A tryptophan on a β-strand marked one end of this binding site, which ran across neighboring strands and loops. The target was an immunoglobulin V-set domain-containing protein from Percomorphaceae fishes, and the binder was a helical miniprotein of 65 residues.

Target sequence: SSFLCSSVFLFKITSQCSVTLGGSVSIQLMTNASGQQLWCKKKLTSGSINIFSLKKEKVTIQGPYRNRTEFFINNGTLKITKVERNDSGEYTVDVFDPNGILLRTMNVKLDVQGKCLEPSSLPVYSC

Starting binder: DYSERMLARVNRKFERVLASPLSKSEKRRILRRYYRYFRRRARKYSPELAEQVEFEYEVALDRLN

Folding the sequences together gives this model.
Amino acid sequence: SSFLCSSVFLFKITSQCSVTLGGSVSIQLMTNASGQQLWCKKKLTSGSINIFSLKKEKVTIQGPYRNRTEFFINNGTLKITKVERNDSGEYTVDVFDPNGILLRTMNVKLDVQGKCLEPSSLPVYSC
Amino acid sequence: DYSERMLARVNRKFERVLASPLSKSEKRRILRRYYRYFRRRARKYSPELAEQVEFEYEVALDRLN
């Protein structure tokens, strides 16, 4: 599921990823993040909040994500487990070189889909 | 919804300071004042929100350095 979303050759400005509620998603942002600085934000109705950052090989993660999120520097991959509906949204990642020069800005739209109910409970699946 | 509004406001204030033409020492001073203000209010609401405000502050400091 999560690995189907990420792509090593993805230099697009925007990516879309889908994941089932409660599942795991892995989003490869780049092939190797060592030596770079990353600032990941999530867009909200009234602004944005920081989700994770990478600087000087140190990854720091916002509280609600801390126990469910990892960033693997050597393959540039963000993994979120036990995905919640509130994880849905648009994430922006600014990537800087070691000297603080902006290299690129990436956008990832994450769509958390509900689990399908068994047919006996409803004719239409909740996904 | 209070939590999202506060965090968004915190982020906007910090980003504005970071983008200003002030010196690094002045930016640190102003960031700390905003942080203390928002942390105090966030703690009244929940310890989790205060932790999130602290995260925004730590990110702002990292961007400054």

All structures and binding effects described here were computed, and none was measured.

In the starting model, binder helix 1 lay along target K41 and the stretch from L44 to I49. Helix 3 ran from target P64 and R66, across N50, to the tryptophan, W39. Mutations below are always in the binder, and the residues they contact belong to the target.

## Design 1: positions 11, 14 and 65

The first design combined N11->D, F14->V and N65->D. N11 had only grazed target K41, S48 and N50, F14 had no consistent contact, and N65 brushed target K55. Predicted binding was improved, and all three mutations were carried forward in the new running best.

D11 formed a salt bridge with target K41, rested against S48 and hydrogen-bonded to its backbone. Binder R12 also gained a hydrogen bond to target S46, while V14 and D65 stayed as uninvolved as their predecessors. An acid beside a lysine is the likeliest explanation, although D11 was not tested apart from the other two.

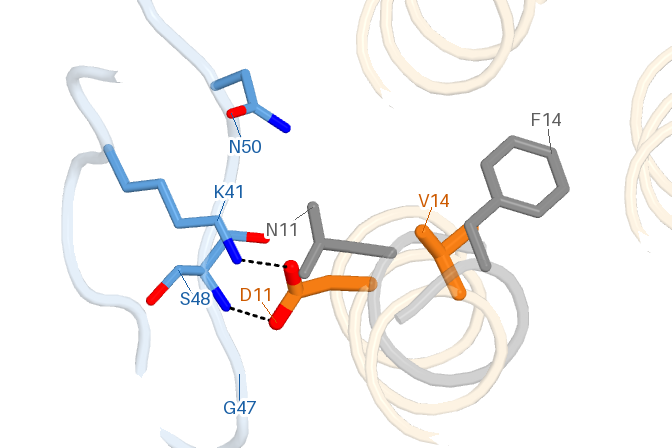
N11->D and F14->V with target K41, G47, S48 and N50, showing old side chains in gray, new ones in orange and target residues in blue. Each close-up shows one of several predicted models, with close polar atoms joined by dashes; a bond that most other predictions lack is treated as absent in the text.

## Design 2: positions 7, 55 and 56

Next came L7->V, F55->W and E56->S. L7 had rested on target I49, and F55 on target N50, I51, T60, I61 and Q62. E56 had touched I49 and N50, hydrogen-bonding to Q62 and to both the side chain and backbone of N50.

The variant was predicted to bind far more weakly, and no reliable complex emerged. Two shortened side chains and a bulkier ring arrived together, so the loss could not be assigned to any one.

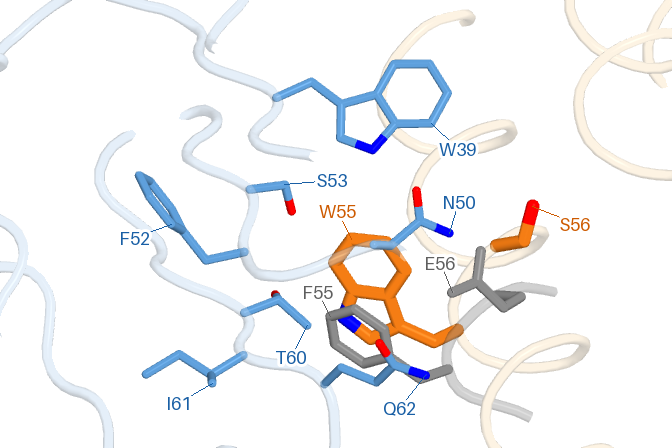
F55->W and E56->S, with target W39, N50, S53, T60 and Q62 among the residues drawn.

## Design 3: position 55

F55->L alone replaced the ring lying across target N50, I51 and T60 through Q62. Predicted binding was sharply reduced, and the binder could not be placed with confidence. Leucine is still hydrophobic, but its smaller, branched side chain probably could not cover the surface that a flat ring did.

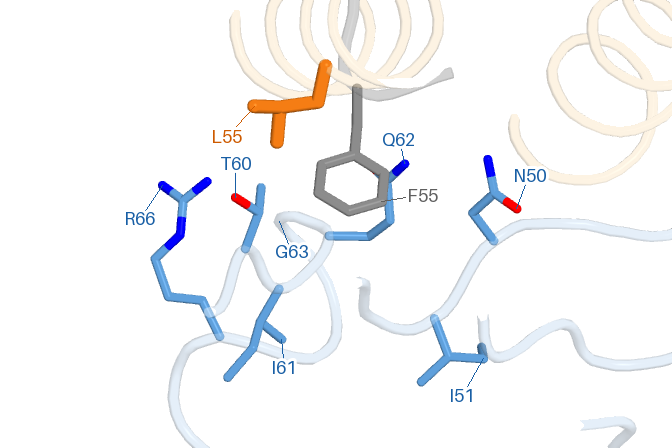
F55->L near target N50, I51, T60, I61 and Q62.

## Design 4: positions 15, 56 and 65

E15->I, E56->M and D65->N changed the salt-bridge partner of target K41, the hydrogen-bond partner of target N50 and Q62, and a terminal residue that brushed target K55. The combination was computed to be highly unfavorable, with no dependable binding mode. Losing the polar contacts of the two glutamates plausibly mattered more than restoring the original terminal asparagine.

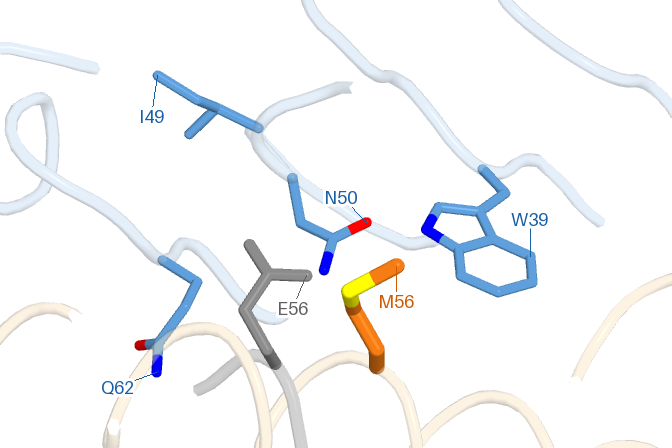
E56->M beside target W39, I49, N50 and Q62.

## Design 5: positions 4, 7 and 15

Helix 1 received E4->Y, L7->M and E15->M. The old residues had leaned on target L44, packed against target I49 and paired with target K41, respectively. This design was far inferior by the score, and its placement was uncertain. Methionine cannot form a salt bridge, but the two packing changes may also have contributed.

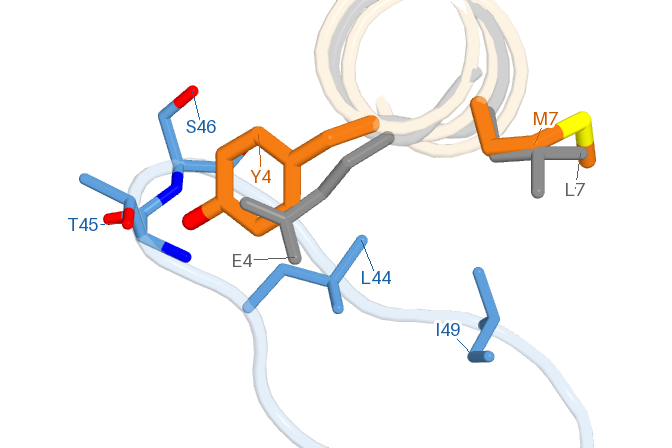
E4->Y and L7->M overlaid on the earlier pose, with target L44, T45, S46 and I49.

## Design 6: position 11

D11->E added a methylene to the acid that bridged to target K41 and bonded to the S48 backbone. Predicted binding fell steeply.

E11 kept the backbone bond, added a hydrogen bond to the S48 side chain and touched G47, but lost the K41 salt bridge. Binder R12 let go of target S46, and binder E51 of target R66. New contacts from binder E4 to target T45 and binder E48 to target P64 did not compensate. The longer acid apparently shifted the whole fit, suggesting that reach mattered as well as charge.

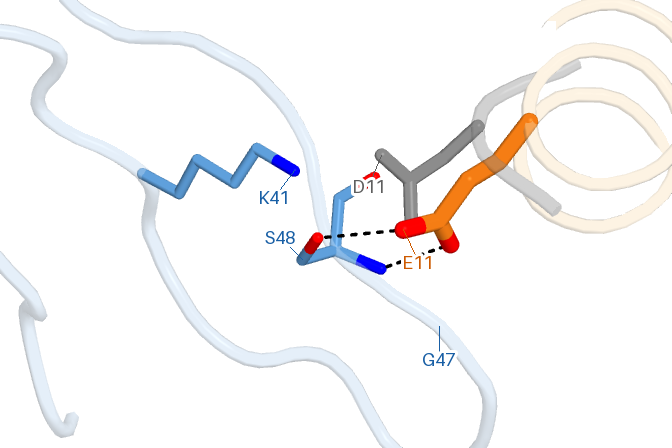
D11->E with target K41, G47 and S48.

## Design 7: position 56

E56->L put a hydrocarbon in place of the carboxylate bonded to target N50 and Q62. The mutation was computed to be strongly unfavorable and gave no trustworthy pose. Leucine might suit nearby target I49, but its side chain cannot accept hydrogen bonds, which probably left the target's amide groups without a partner.

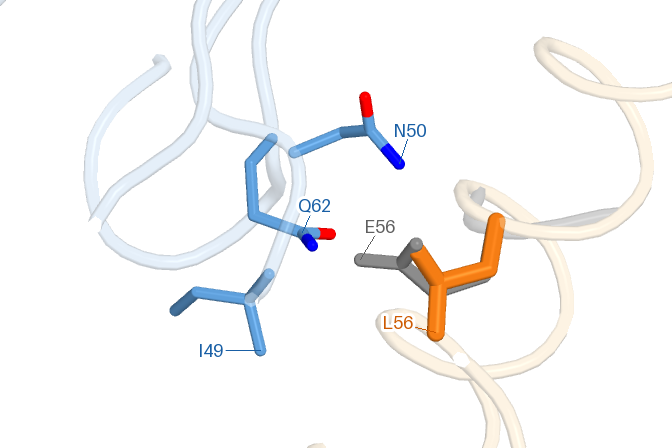
E56->L superimposed on the earlier pose, beside target I49, N50 and Q62.

## Design 8: positions 8, 55 and 62

This design joined A8->G, F55->L and D62->T. A8 had lightly touched target L44, S46 and G47, F55 had covered the patch between target N50 and Q62, and D62 had lain on target W39 with its backbone bonded to target K55.

Predicted binding was greatly reduced, without a credible complex. F55->L had done as much alone, so the result revealed little about the other two mutations.

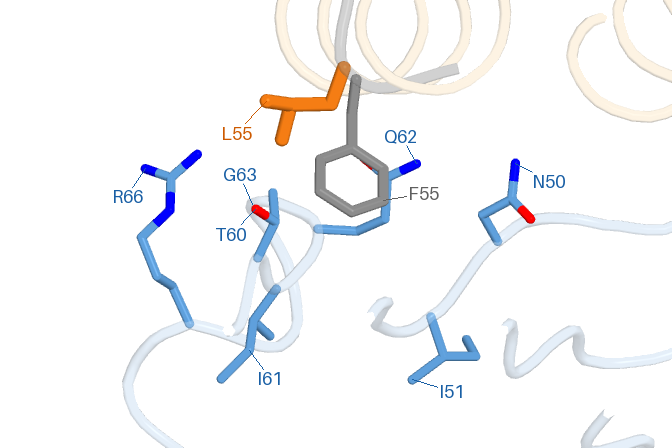
F55->L with target N50, I51, T60 through G63, and R66.

## Design 9: position 59

V59->L enlarged the side chain nestled against target W39 and N50. The binder was predicted to bind much more weakly. L59 still touched both residues, but binder D11 lost its hydrogen bond to the target S48 backbone. The extra bulk may have nudged the binder enough to disturb helix 1, although the contacts explain only part of so large a drop.

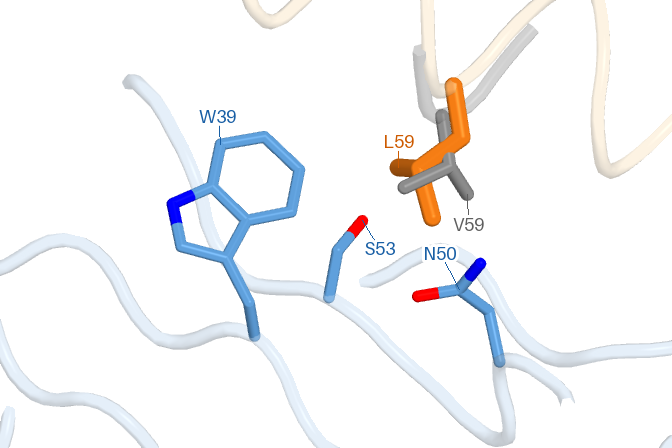
V59->L with target W39, N50 and S53.

## Design 10: position 56

E56->K reversed the charge of the residue that touched target I49 and hydrogen-bonded to N50 and Q62. By the score it was far inferior, and no convincing pose was found. Lysine donates hydrogen bonds where glutamate accepts them, so together with the leucine result this suggested a need for an acceptor.

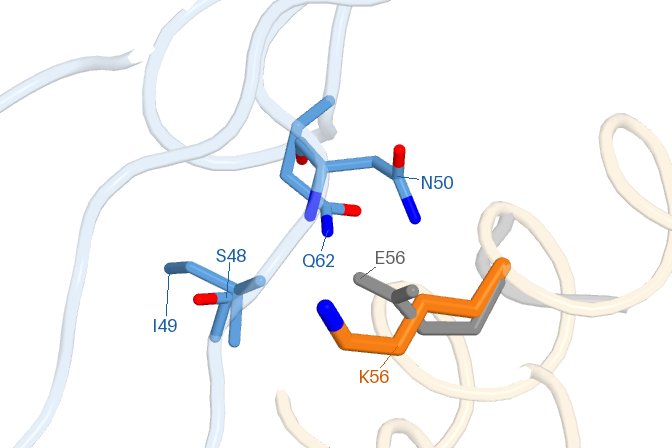
E56->K laid onto the earlier pose, with target S48, I49, N50 and Q62.

## Design 11: position 55

F55->M offered a flexible chain to target N50, I51 and T60 through Q62, where the ring had been. Predicted binding dropped heavily, and the modelled complex was unreliable. As with leucine, hydrophobicity seemed insufficient without a broad, rigid face.

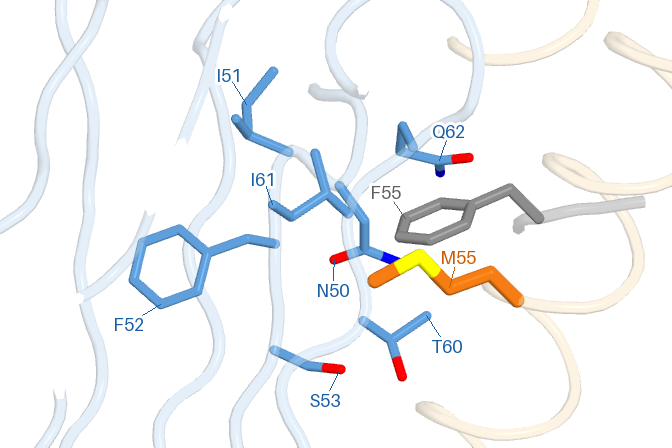
F55->M amid target N50 through S53 and T60 through Q62.

## Design 12: positions 11, 51 and 56

D11->A, E51->K and E56->M replaced acids that had engaged target K41 and S48, target R66, and target N50 and Q62, respectively. The set was computed to be very unfavorable, leaving the binder's position unresolved. Removing these polar anchors and putting a lysine near an arginine could each have hurt, but their shares were inseparable.

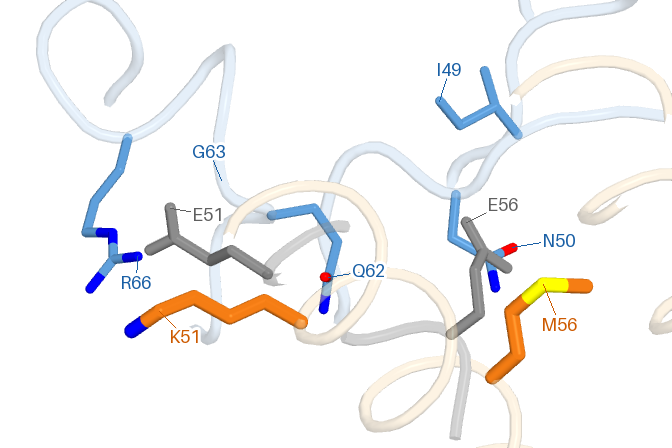
E51->K and E56->M with target I49, N50, Q62, G63 and R66.

## Design 13: position 62

D62->G removed the side chain from a residue that packed against target W39 and used its backbone to bond to target K55. Predicted binding was reduced, though less severely than in the other losses so far.

G62 kept the backbone bond but lost the W39 contact. That lost packing, perhaps together with glycine's tendency to loosen a helix, would account for the decline.

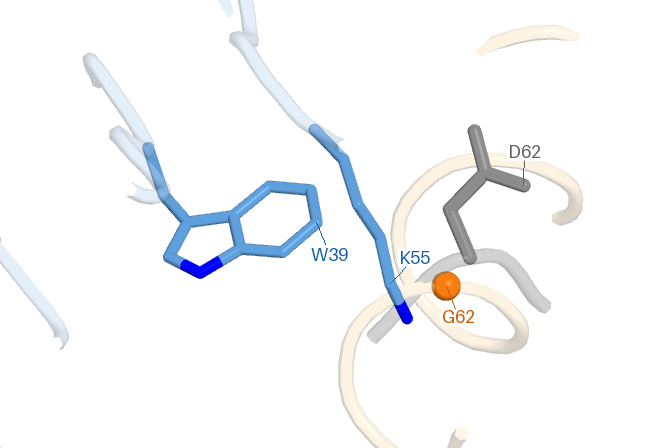
D62->G with target W39 and K55.

## Design 14: positions 15, 55 and 59

E15->N, F55->V and V59->A shortened the partner of target K41, the ring between target N50 and Q62, and the residue against target W39 and N50. The design was predicted to bind far more weakly and had no well-defined pose. Earlier substitutions made the missing ring a likely cause, though the other two were not isolated.

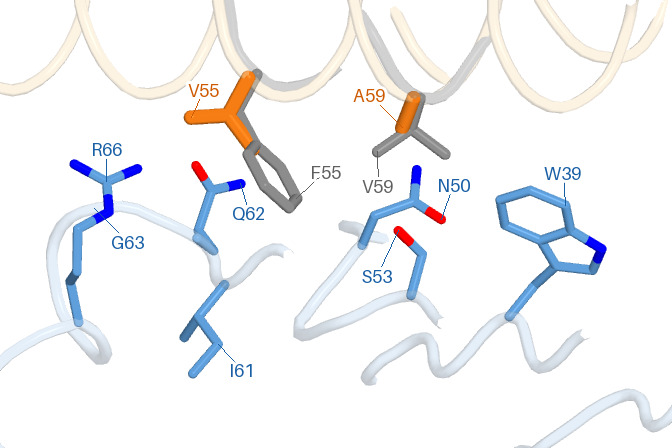
F55->V and V59->A placed on the earlier pose, with target W39, N50, S53, I61 and Q62.

## Design 15: position 7

L7->A trimmed the leucine resting on target I49. Predicted binding was much reduced.

A7 only skimmed target S48 and I49. Binder A8 settled against target S46, but D11 lost its bond to the S48 backbone, R12 lost a bond to S46, and binder Q52 came off target P64. The leucine probably both buried hydrophobic surface and held helix 1 in position for its polar contacts.

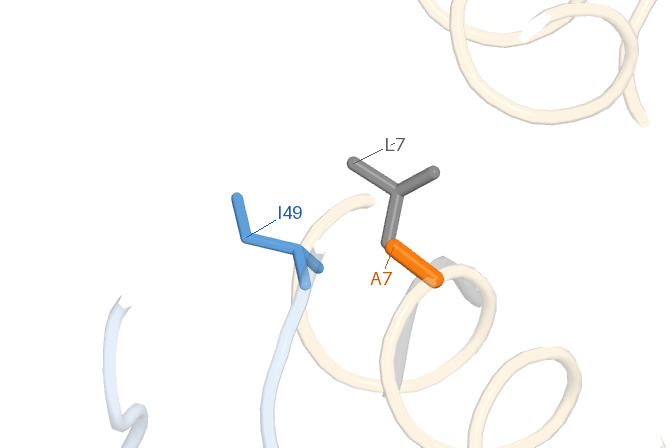
L7->A opposite target I49.

## Design 16: position 59

V59->E introduced an acid where valine had packed on target W39 and N50. It was computed to be markedly unfavorable. E59 kept both contacts and even added a hydrogen bond to target S53, so the contacts alone did not explain the loss. Partly burying a charge may have been costly, and, like leucine, glutamate may have been too long.

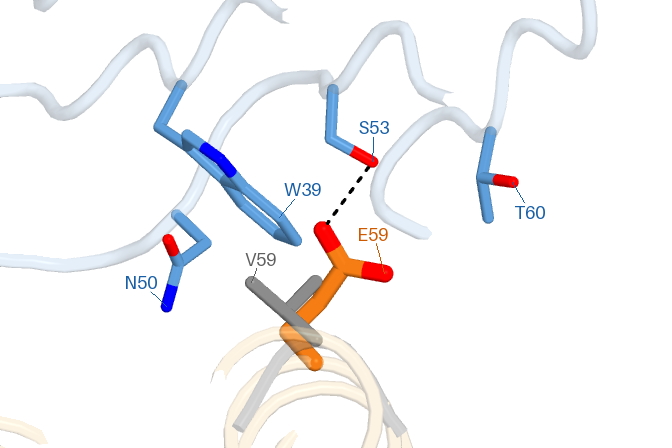
V59->E with target W39, N50, S53 and T60.

## Design 17: position 55

F55->Y added a hydroxyl to the ring lying on target N50, I51, T60, I61 and Q62. The binder was predicted to bind more tightly, and this design became the running best.

Y55 gave up the I51 contact but kept the rest, and it hydrogen-bonded to the backbones of target S53 and T60 and to the T60 side chain. Tyrosine evidently preserved the aromatic face that leucine and methionine lacked, while reaching polar groups that phenylalanine could not satisfy.

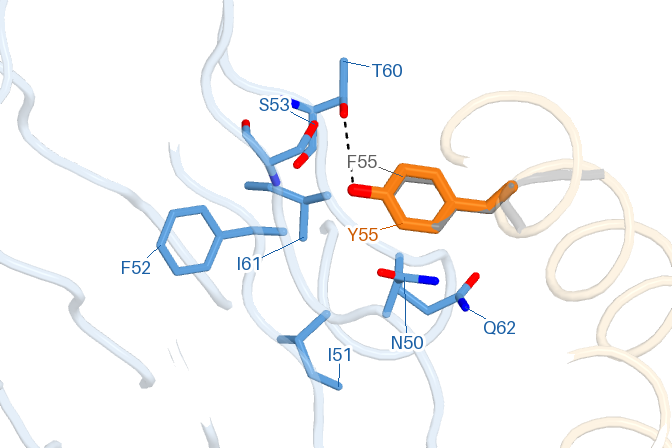
F55->Y among target N50, I51, F52, S53, T60, I61 and Q62.

## Design 18: positions 15, 55 and 56

E15->I, Y55->P and E56->K replaced the acid paired with target K41, the ring bonded to target S53 and T60, and the acid bonded to target N50 and Q62. The variant was far inferior by the score, with no reliable pose. E56->K had already been damaging alone in the previous background, and proline would be expected to distort helix 3 as well as remove the ring.

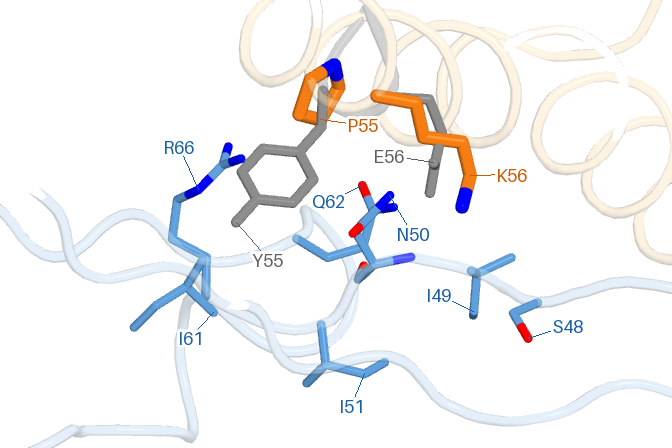
Y55->P and E56->K overlaid on the earlier pose, with target I49, N50, I61, Q62 and R66.

## What the target wants

Design 17 was the best overall, carrying N11->D, F14->V, F55->Y and N65->D. Its interface was modelled with confidence, and its predicted binding was greatly improved over the start.

Final binder: DYSERMLARVDRKVERVLASPLSKSEKRRILRRYYRYFRRRARKYSPELAEQVEYEYEVALDRLD

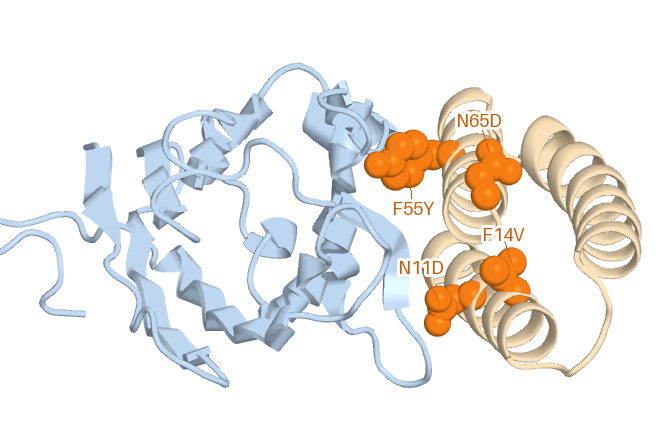
The final complex, with the target in pale blue, the binder in pale orange and side chains that differ from the start as orange spheres.

On binder helix 3, the predictions favored an aromatic ring at 55, preferably tyrosine for its hydrogen bonds to target S53 and T60. They also favored glutamate at 56 to accept hydrogen bonds from target N50 and Q62, a compact valine at 59 against target W39 and N50, and a side chain at 62 that reached W39.

On helix 1, they favored leucine at 7 over target I49 and a short acid at 11 between target K41 and S48. Binder E15 and E51 formed salt bridges with target K41 and R66, but neither was changed alone, so their value was less certain.

The predictions argued against aliphatic residues at 55, hydrophobic or positive ones at 56, longer side chains at 11 or 59, and trimming 7 or 62. Extra hydrogen bonds did not rescue E11 or E59, and paid off most clearly at 55, where the aromatic ring stayed in place.